Biochemist: The target is a PqqD family protein from Enterococcus, or possibly one domain of it: MLAINNKTTYDIRKNSIIISNGQDGFKLDDLVSITLFKEIVGKKKCSKKELISLTLSRFNLDEKQLSTVEQEVSNFISQLVAVNILEVI

The starting binder is a 125-residue nanobody: EVQLVESGGGLVQPGGSLRLSCAASGVTFSDYYMGWFRQAPGKGREFVATHRISSSSDRTNYADSVKGRFTISRDNAGNSVYLQMNSLRAEDTAVYYCLFLRRRRPGSFDFDEYWGQGTQVTVSS

In silico complex, binder last:
Amino acid sequence: MLAINNKTTYDIRKNSIIISNGQDGFKLDDLVSITLFKEIVGKKKCSKKELISLTLSRFNLDEKQLSTVEQEVSNFISQLVAVNILEVI
Amino acid sequence: EVQLVESGGGLVQPGGSLRLSCAASGVTFSDYYMGWFRQAPGKGREFVATHRISSSSDRTNYADSVKGRFTISRDNAGNSVYLQMNSLRAEDTAVYYCLFLRRRRPGSFDFDEYWGQGTQVTVSS
């Protein structure tokens, strides 16, 4: 399960999300990353499977693209966890 | 291009210690993160620890499962990080991967992401 780290702050704008971990600032400005981050915020706890399923359904991607989507969602998660924006709970 | 070389894995008894090393080559001067993920058989990669490396900040972060037992540190001159693993348990058995993250542009979430080939840690009696 994944959640926003309690030291993380963010500002959801029309076409971007500005995020801080207390030391670094980050900007999400692509539609997929924005969608995934909003889902985690809204649900407070998400699984990787839920994020993959959301990506497939929201962007009308089929099973042929599953491997690519899984890799992209995994990279997104790994990066946000490594920079202390997300945590594994 | 950044290249990562891990070393220090091996077989150890429960309660023992190992020290992993990751050397990065091809690094230029700027802010980046280096750290460790691990992957046990049949599982996805799991976060272990990161070290933020910059001229103004030098912070570490750990997964809850390793806090108090593992310590990440860095070599100021060599662009290397180390993972000191103490009080090892069977559940620490995994391939440990070094990760390097560097922003392509200041303020962006657009990272160059590099992974090492992995080093095996086996904790077994």

Where does it sit?

Structural biologist: Across a helical stretch of the target, N75 to V83, the strand from G25 to L28, and nearby residues including Q23, D24, D29, N84 and I85. Numbering is sequential along each chain, with no antibody scheme. The structures and every gain or loss in binding are computed predictions, unconfirmed by measurement. Each step mutates the incumbent, the best design so far.

Biochemist: What happens with R52D and R59L, both in CDR2?

Structural biologist: The modelled interface deteriorates sharply. R52 forms a salt bridge with the target's D24, and R59 lies against its Q23. The variant has no reliable placement. An aspartate facing D24 plausibly turns attraction into repulsion, though R59L may contribute.

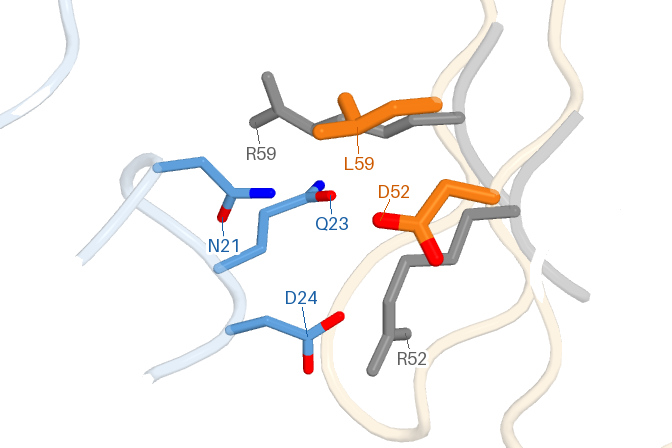
R52D and R59L overlaid on the earlier pose near target Q23 and D24, with old side chains gray, new ones orange and target residues blue. Only one of the repeated predictions is pictured each time, with dashes for its possible hydrogen bonds; the description keeps to bonds found in a majority of the models.

Biochemist: And R59N, with R103Y and F111Q in CDR3?

Structural biologist: A large deterioration, leaving the pose uncertain. Besides R59, this replaces R103, which pairs with the target's D24, hydrogen-bonds to its G25 backbone and touches its F26. It also puts a polar amide where F111 covers target F26 and Q79. No single mutation can be blamed.

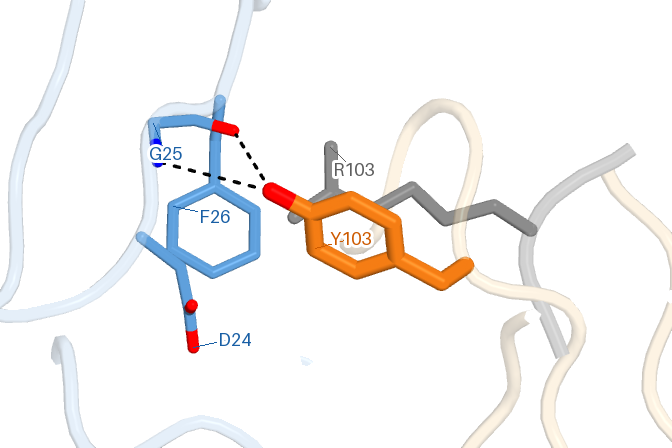
R103Y beside target D24, G25 and F26.

Biochemist: What about R103G with F109Y?

Structural biologist: The modelled interface deteriorates badly. F109 nestles among the target's F26, L28, Q79, L80 and V83, while its backbone hydrogen-bonds to that of K27. The variant cannot be placed confidently. A hydroxyl may be costly in such greasy surroundings, but glycine could also loosen the loop.

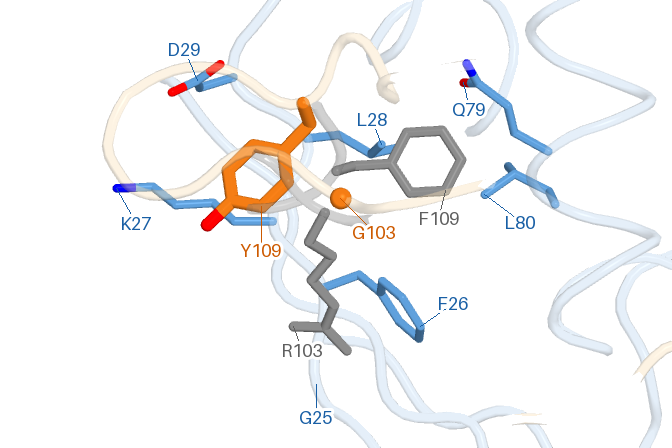
F109Y and R103G with target G25 to D29, Q79 and L80.

Biochemist: Next comes Y33H in CDR1, with G107F in CDR3.

Structural biologist: Again the interface deteriorates greatly, and no dependable pose emerges. Y33 hydrogen-bonds to the target's D24 and rests on its V83; G107 pairs with target K27, backbone to backbone. Histidine offers less hydrophobic surface, and a bulky ring at 107 might disturb the pairing.

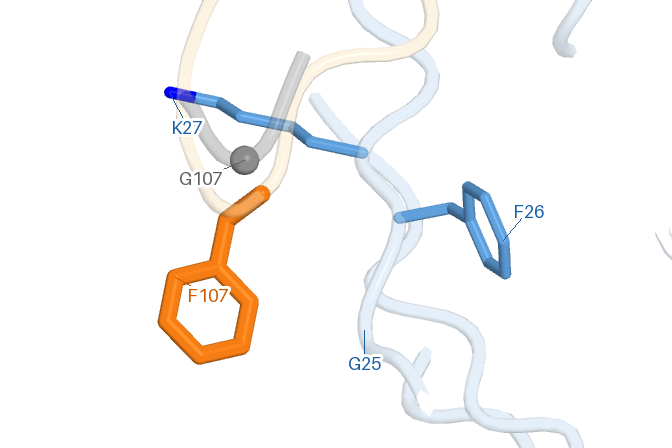
G107F near target G25, F26 and K27.

Biochemist: How does Y33D fare alone?

Structural biologist: It brings a steep deterioration, with no trustworthy pose, and here the mutation is isolated. I infer that aspartate both removes the ring covering the target's V83 and sets a negative charge near its D24.

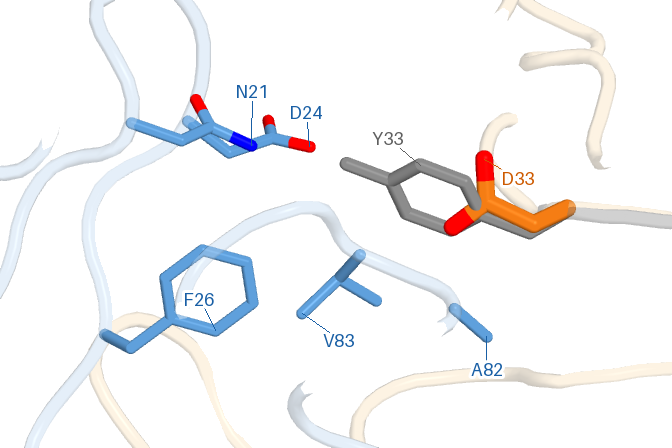
Y33D overlaid on the earlier pose, with target D24, F26, A82 and V83.

Biochemist: Take S57N in CDR2, along with F109I and F111W.

Structural biologist: The modelled interface deteriorates heavily. S57 only grazes the target's Q23, whereas both phenylalanines lie against its F26 and Q79. The new arrangement is unresolved. Isoleucine and tryptophan remain hydrophobic, so shape may matter, though the mutations are confounded.

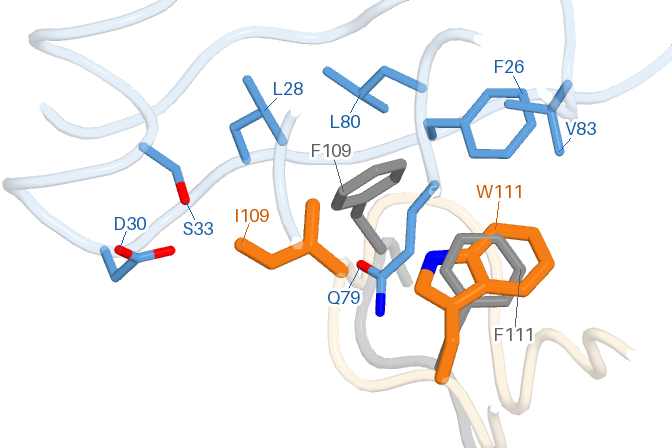
F109I and F111W among target F26, L28, Q79, L80 and V83.

Biochemist: What do Y33F and R103Y do together?

Structural biologist: They make the interface deteriorate markedly, leaving no credible pose. Phenylalanine keeps the ring at 33 but lacks the hydroxyl, and tyrosine removes the charge at 103. Both original residues bond to the target's D24, but that doesn't establish that either bond is required.

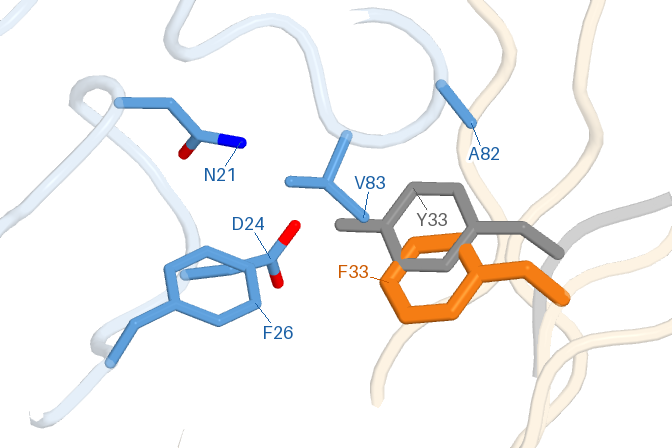
Y33F near target D24, F26, A82 and V83.

Biochemist: And E113Q, in CDR3?

Structural biologist: The modelled interface improves greatly. E113 hydrogen-bonds to the target's Q79; glutamine keeps that bond and also bonds to target N75. The binder's F109 now reaches target I85 as well. An amide can both donate and accept hydrogen bonds, which probably suits these neutral amide partners better than a carboxylate does. This becomes the incumbent.

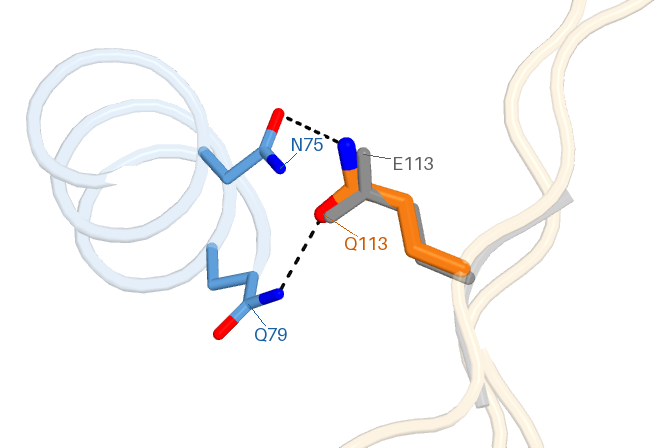
E113Q with target N75 and Q79.

Biochemist: What follows from Y33P, with L101G in CDR3?

Structural biologist: A severe deterioration of the interface. Y33's contacts with the target's D24 and V83, and L101's with its Q79, give way to an undefined pose. Both replacements remove bulk, and proline and glycine could each alter the backbone supporting the loops.

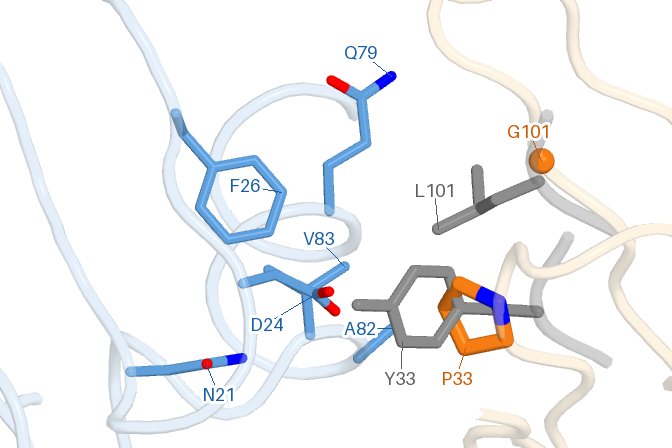
Y33P and L101G overlaid on the earlier pose, with target D24, F26, Q79 and V83.

Biochemist: How about R52H, R103T and F111W?

Structural biologist: The interface deteriorates substantially, and the binder has no convincing placement. Histidine is shorter than arginine and mostly neutral, so it is a poor substitute in the salt bridge to target D24. But R103's contacts with target G25 and F26 are also at stake, as is F111's fit against target F26, Q79 and V83.

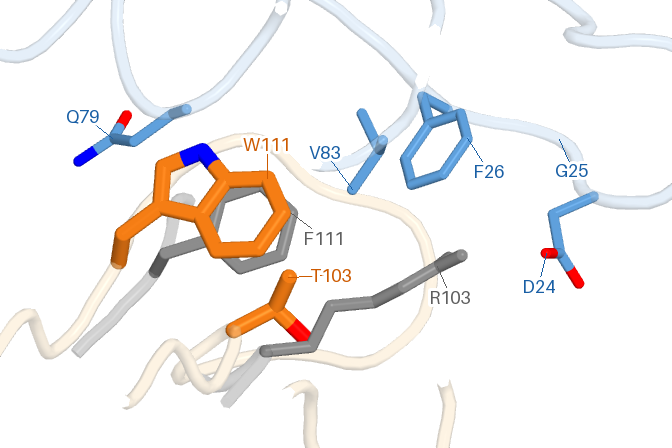
F111W and R103T near target D24, G25, F26, Q79 and V83.

Biochemist: Now the CDR3 neighbours G107D and S108Y.

Structural biologist: With these the modelled interface improves. D107 keeps the backbone bond to the target's K27. Where S108 merely brushes target F26 and K27, tyrosine lies against K27 and D29, and the binder's R105 gains a salt bridge to D29. The ring's broader surface is a plausible cause, although it isn't isolated here. Both mutations enter the incumbent.

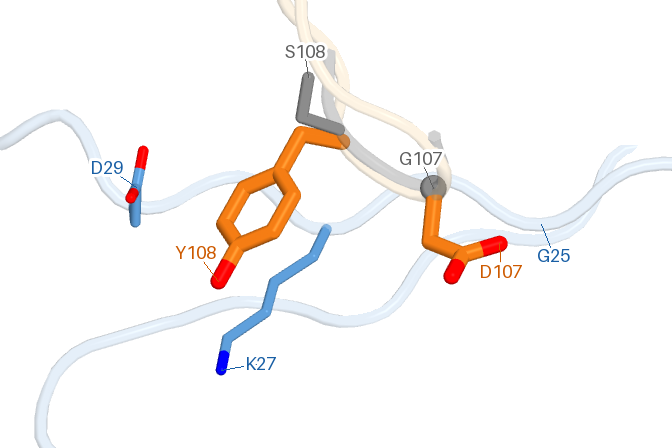
G107D and S108Y beside target G25, K27 and D29.

Biochemist: What comes of R59K, D107N and F109P?

Structural biologist: The modelled interface deteriorates considerably. K59 still touches the target's Q23 but lacks the hydrogen bond R59 makes in the incumbent. N107 preserves the backbone pairing. P109 keeps target F26, L28 and L80 but loses F76, Q79, I85 and the backbone bond to K27. Proline has no backbone NH and a much smaller ring, making it the likeliest cause. New bonds from binder S57 to target Q23 and binder R103 to target D24 don't compensate.

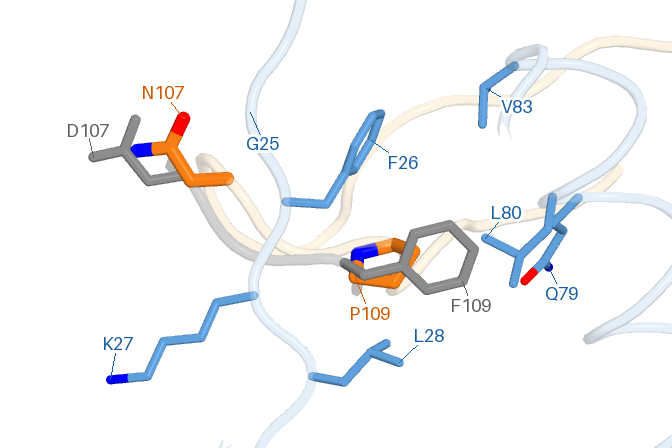
F109P and D107N with target F26, K27, L28, Q79, L80 and V83.

Biochemist: And I53F in CDR2, with R103V and D107G?

Structural biologist: The interface improves, and all three are carried forward. Neither residue at 53 touches the target consistently. Valine gives up R103's contacts with target G25 and F26, glycine retains the backbone bond to target K27, and the binder's Y33 loses its hydrogen bond to target D24. The contacts don't explain the gain. They do show that R103 and that Y33 bond are dispensable here, which cautions against blaming their loss for earlier setbacks.

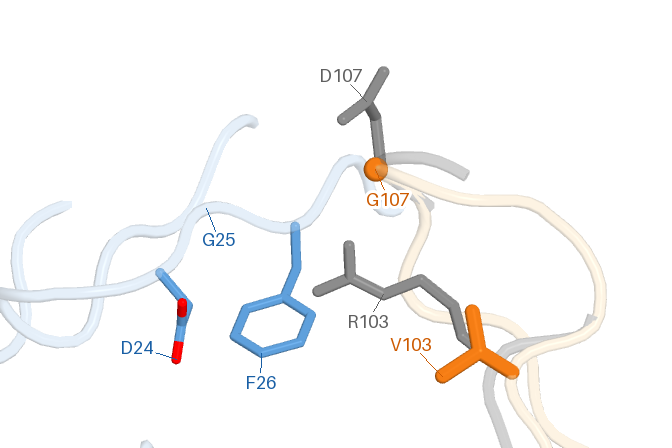
D107G and R103V near target D24, G25 and F26.

Biochemist: What does F111W do by itself?

Structural biologist: It causes a major deterioration. F111 fits against the target's F26, Q79 and V83, while the tryptophan variant has no reliable pose. The larger indole probably crowds that space, consistent with both earlier combinations containing it.

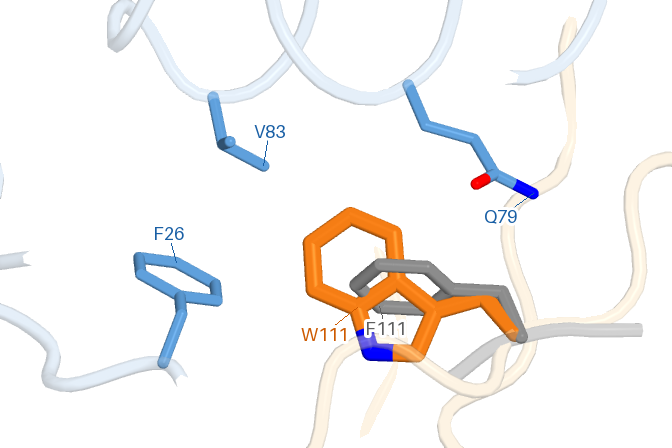
F111W against target F26, Q79 and V83.

Biochemist: Then Y33M with Y108I?

Structural biologist: The modelled interface deteriorates drastically, and the pose becomes uncertain. Y33 rests on the target's V83, and Y108 on its K27 and D29. Aliphatic side chains may not reproduce those flat contacts, but either mutation could be responsible.

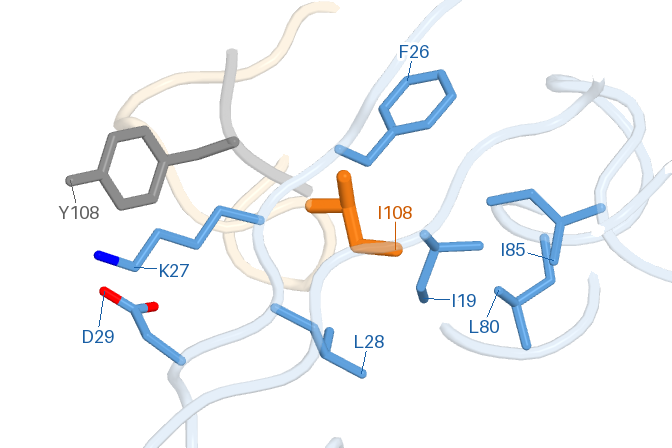
Y108I overlaid on the earlier pose, with target F26 to D29, L80 and I85.

Biochemist: Consider R52I, with R105L and F109T in CDR3.

Structural biologist: Here the deterioration is large, with no dependable placement. The arginine replacements remove the charges that pair with target D24 and D29, and threonine is small and polar for the hydrophobic hollow F109 fills. Any of these could hurt.

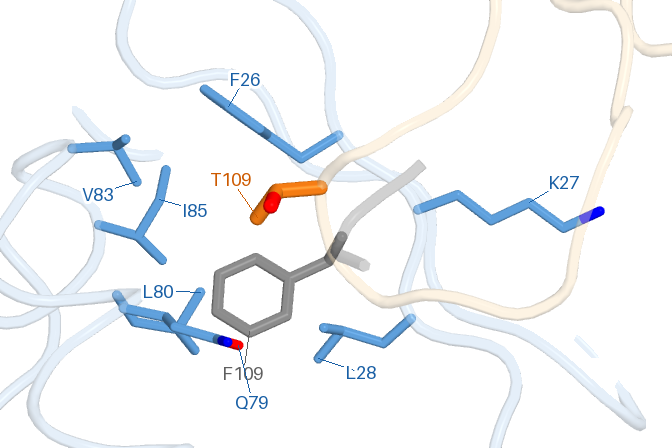
F109T among target F26, K27, L28, Q79, L80, V83 and I85.

Biochemist: What about Y33D together with R59K?

Structural biologist: The interface deteriorates strongly, leaving the pose unresolved. In the incumbent, R59 touches the target's Q23 and forms a salt bridge with its D24, while Y33 covers its V83. Lysine keeps the charge, and Y33D was already damaging alone, so this says little about position 59.

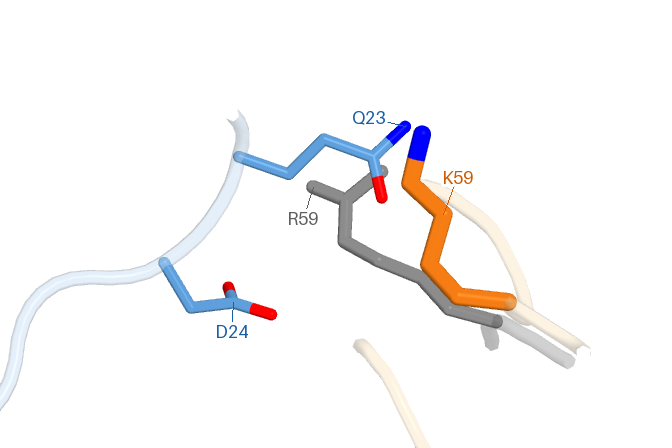
R59K overlaid on the earlier pose beside target Q23 and D24.

Biochemist: And Y108L alone?

Structural biologist: The modelled interface deteriorates steeply. Leucine still touches the target's K27 but no longer its D29. Binder R105 loses its salt bridge to D29, and binder F111 its contact with target V83, despite a hydrogen bond gained between binder N61 and target N84. This suggests tyrosine helps hold the surrounding loop in place.

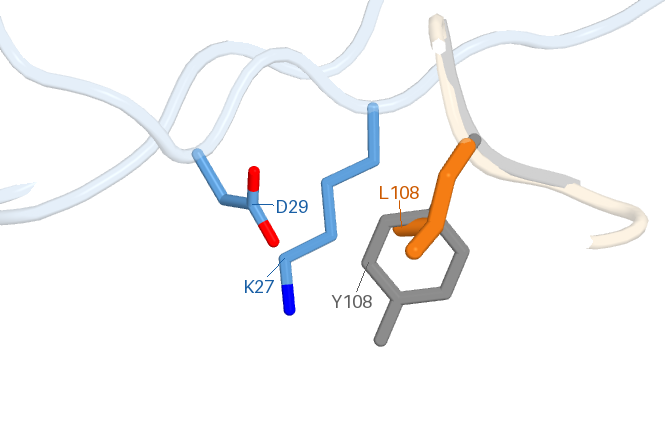
Y108L beside target K27 and D29.

Biochemist: Which design comes out best overall?

Structural biologist: The one carrying I53F, R103V, S108Y and E113Q, with glycine restored at 107. Its modelled interface is confidently placed and greatly improved over the start: EVQLVESGGGLVQPGGSLRLSCAASGVTFSDYYMGWFRQAPGKGREFVATHRFSSSSDRTNYADSVKGRFTISRDNAGNSVYLQMNSLRAEDTAVYYCLFLRVRRPGYFDFDQYWGQGTQVTVSS

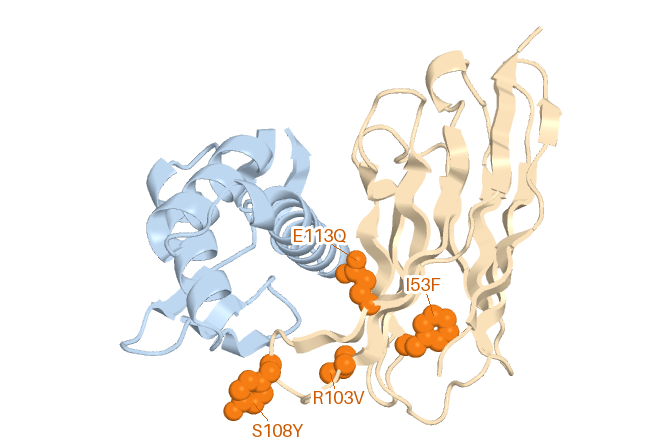
The final complex, with the target pale blue, the binder pale orange and side chains that differ from the start as orange spheres.

Biochemist: So what does this target want from a binder?

Structural biologist: The predictions favor a hydrophobic core with polar partners around it. Binder F109 fills the hollow lined by target F26, L28, F76, L80 and I85, with F111 alongside and Y33 on target V83. The backbone at binder positions 107 and 109 pairs with target K27. Framework F37 and F47 cover target S78, V81 and A82, though neither was varied.

At the rim, they favor tyrosine at 108 against target K27 and D29, and neutral glutamine at 113 for target N75 and Q79. Binder R52 and R59 meet the target's acidic D24, and R105 its D29, although these arginines were only changed in combinations. Position 107 tolerates glycine or aspartate, and 103 need not be charged.

The clearest things to avoid are aspartate at 33, tryptophan at 111 and leucine at 108, each unfavorable alone. Every variant replacing F109 or R52 also fares much worse, always with other mutations present, so the predictions favor keeping both.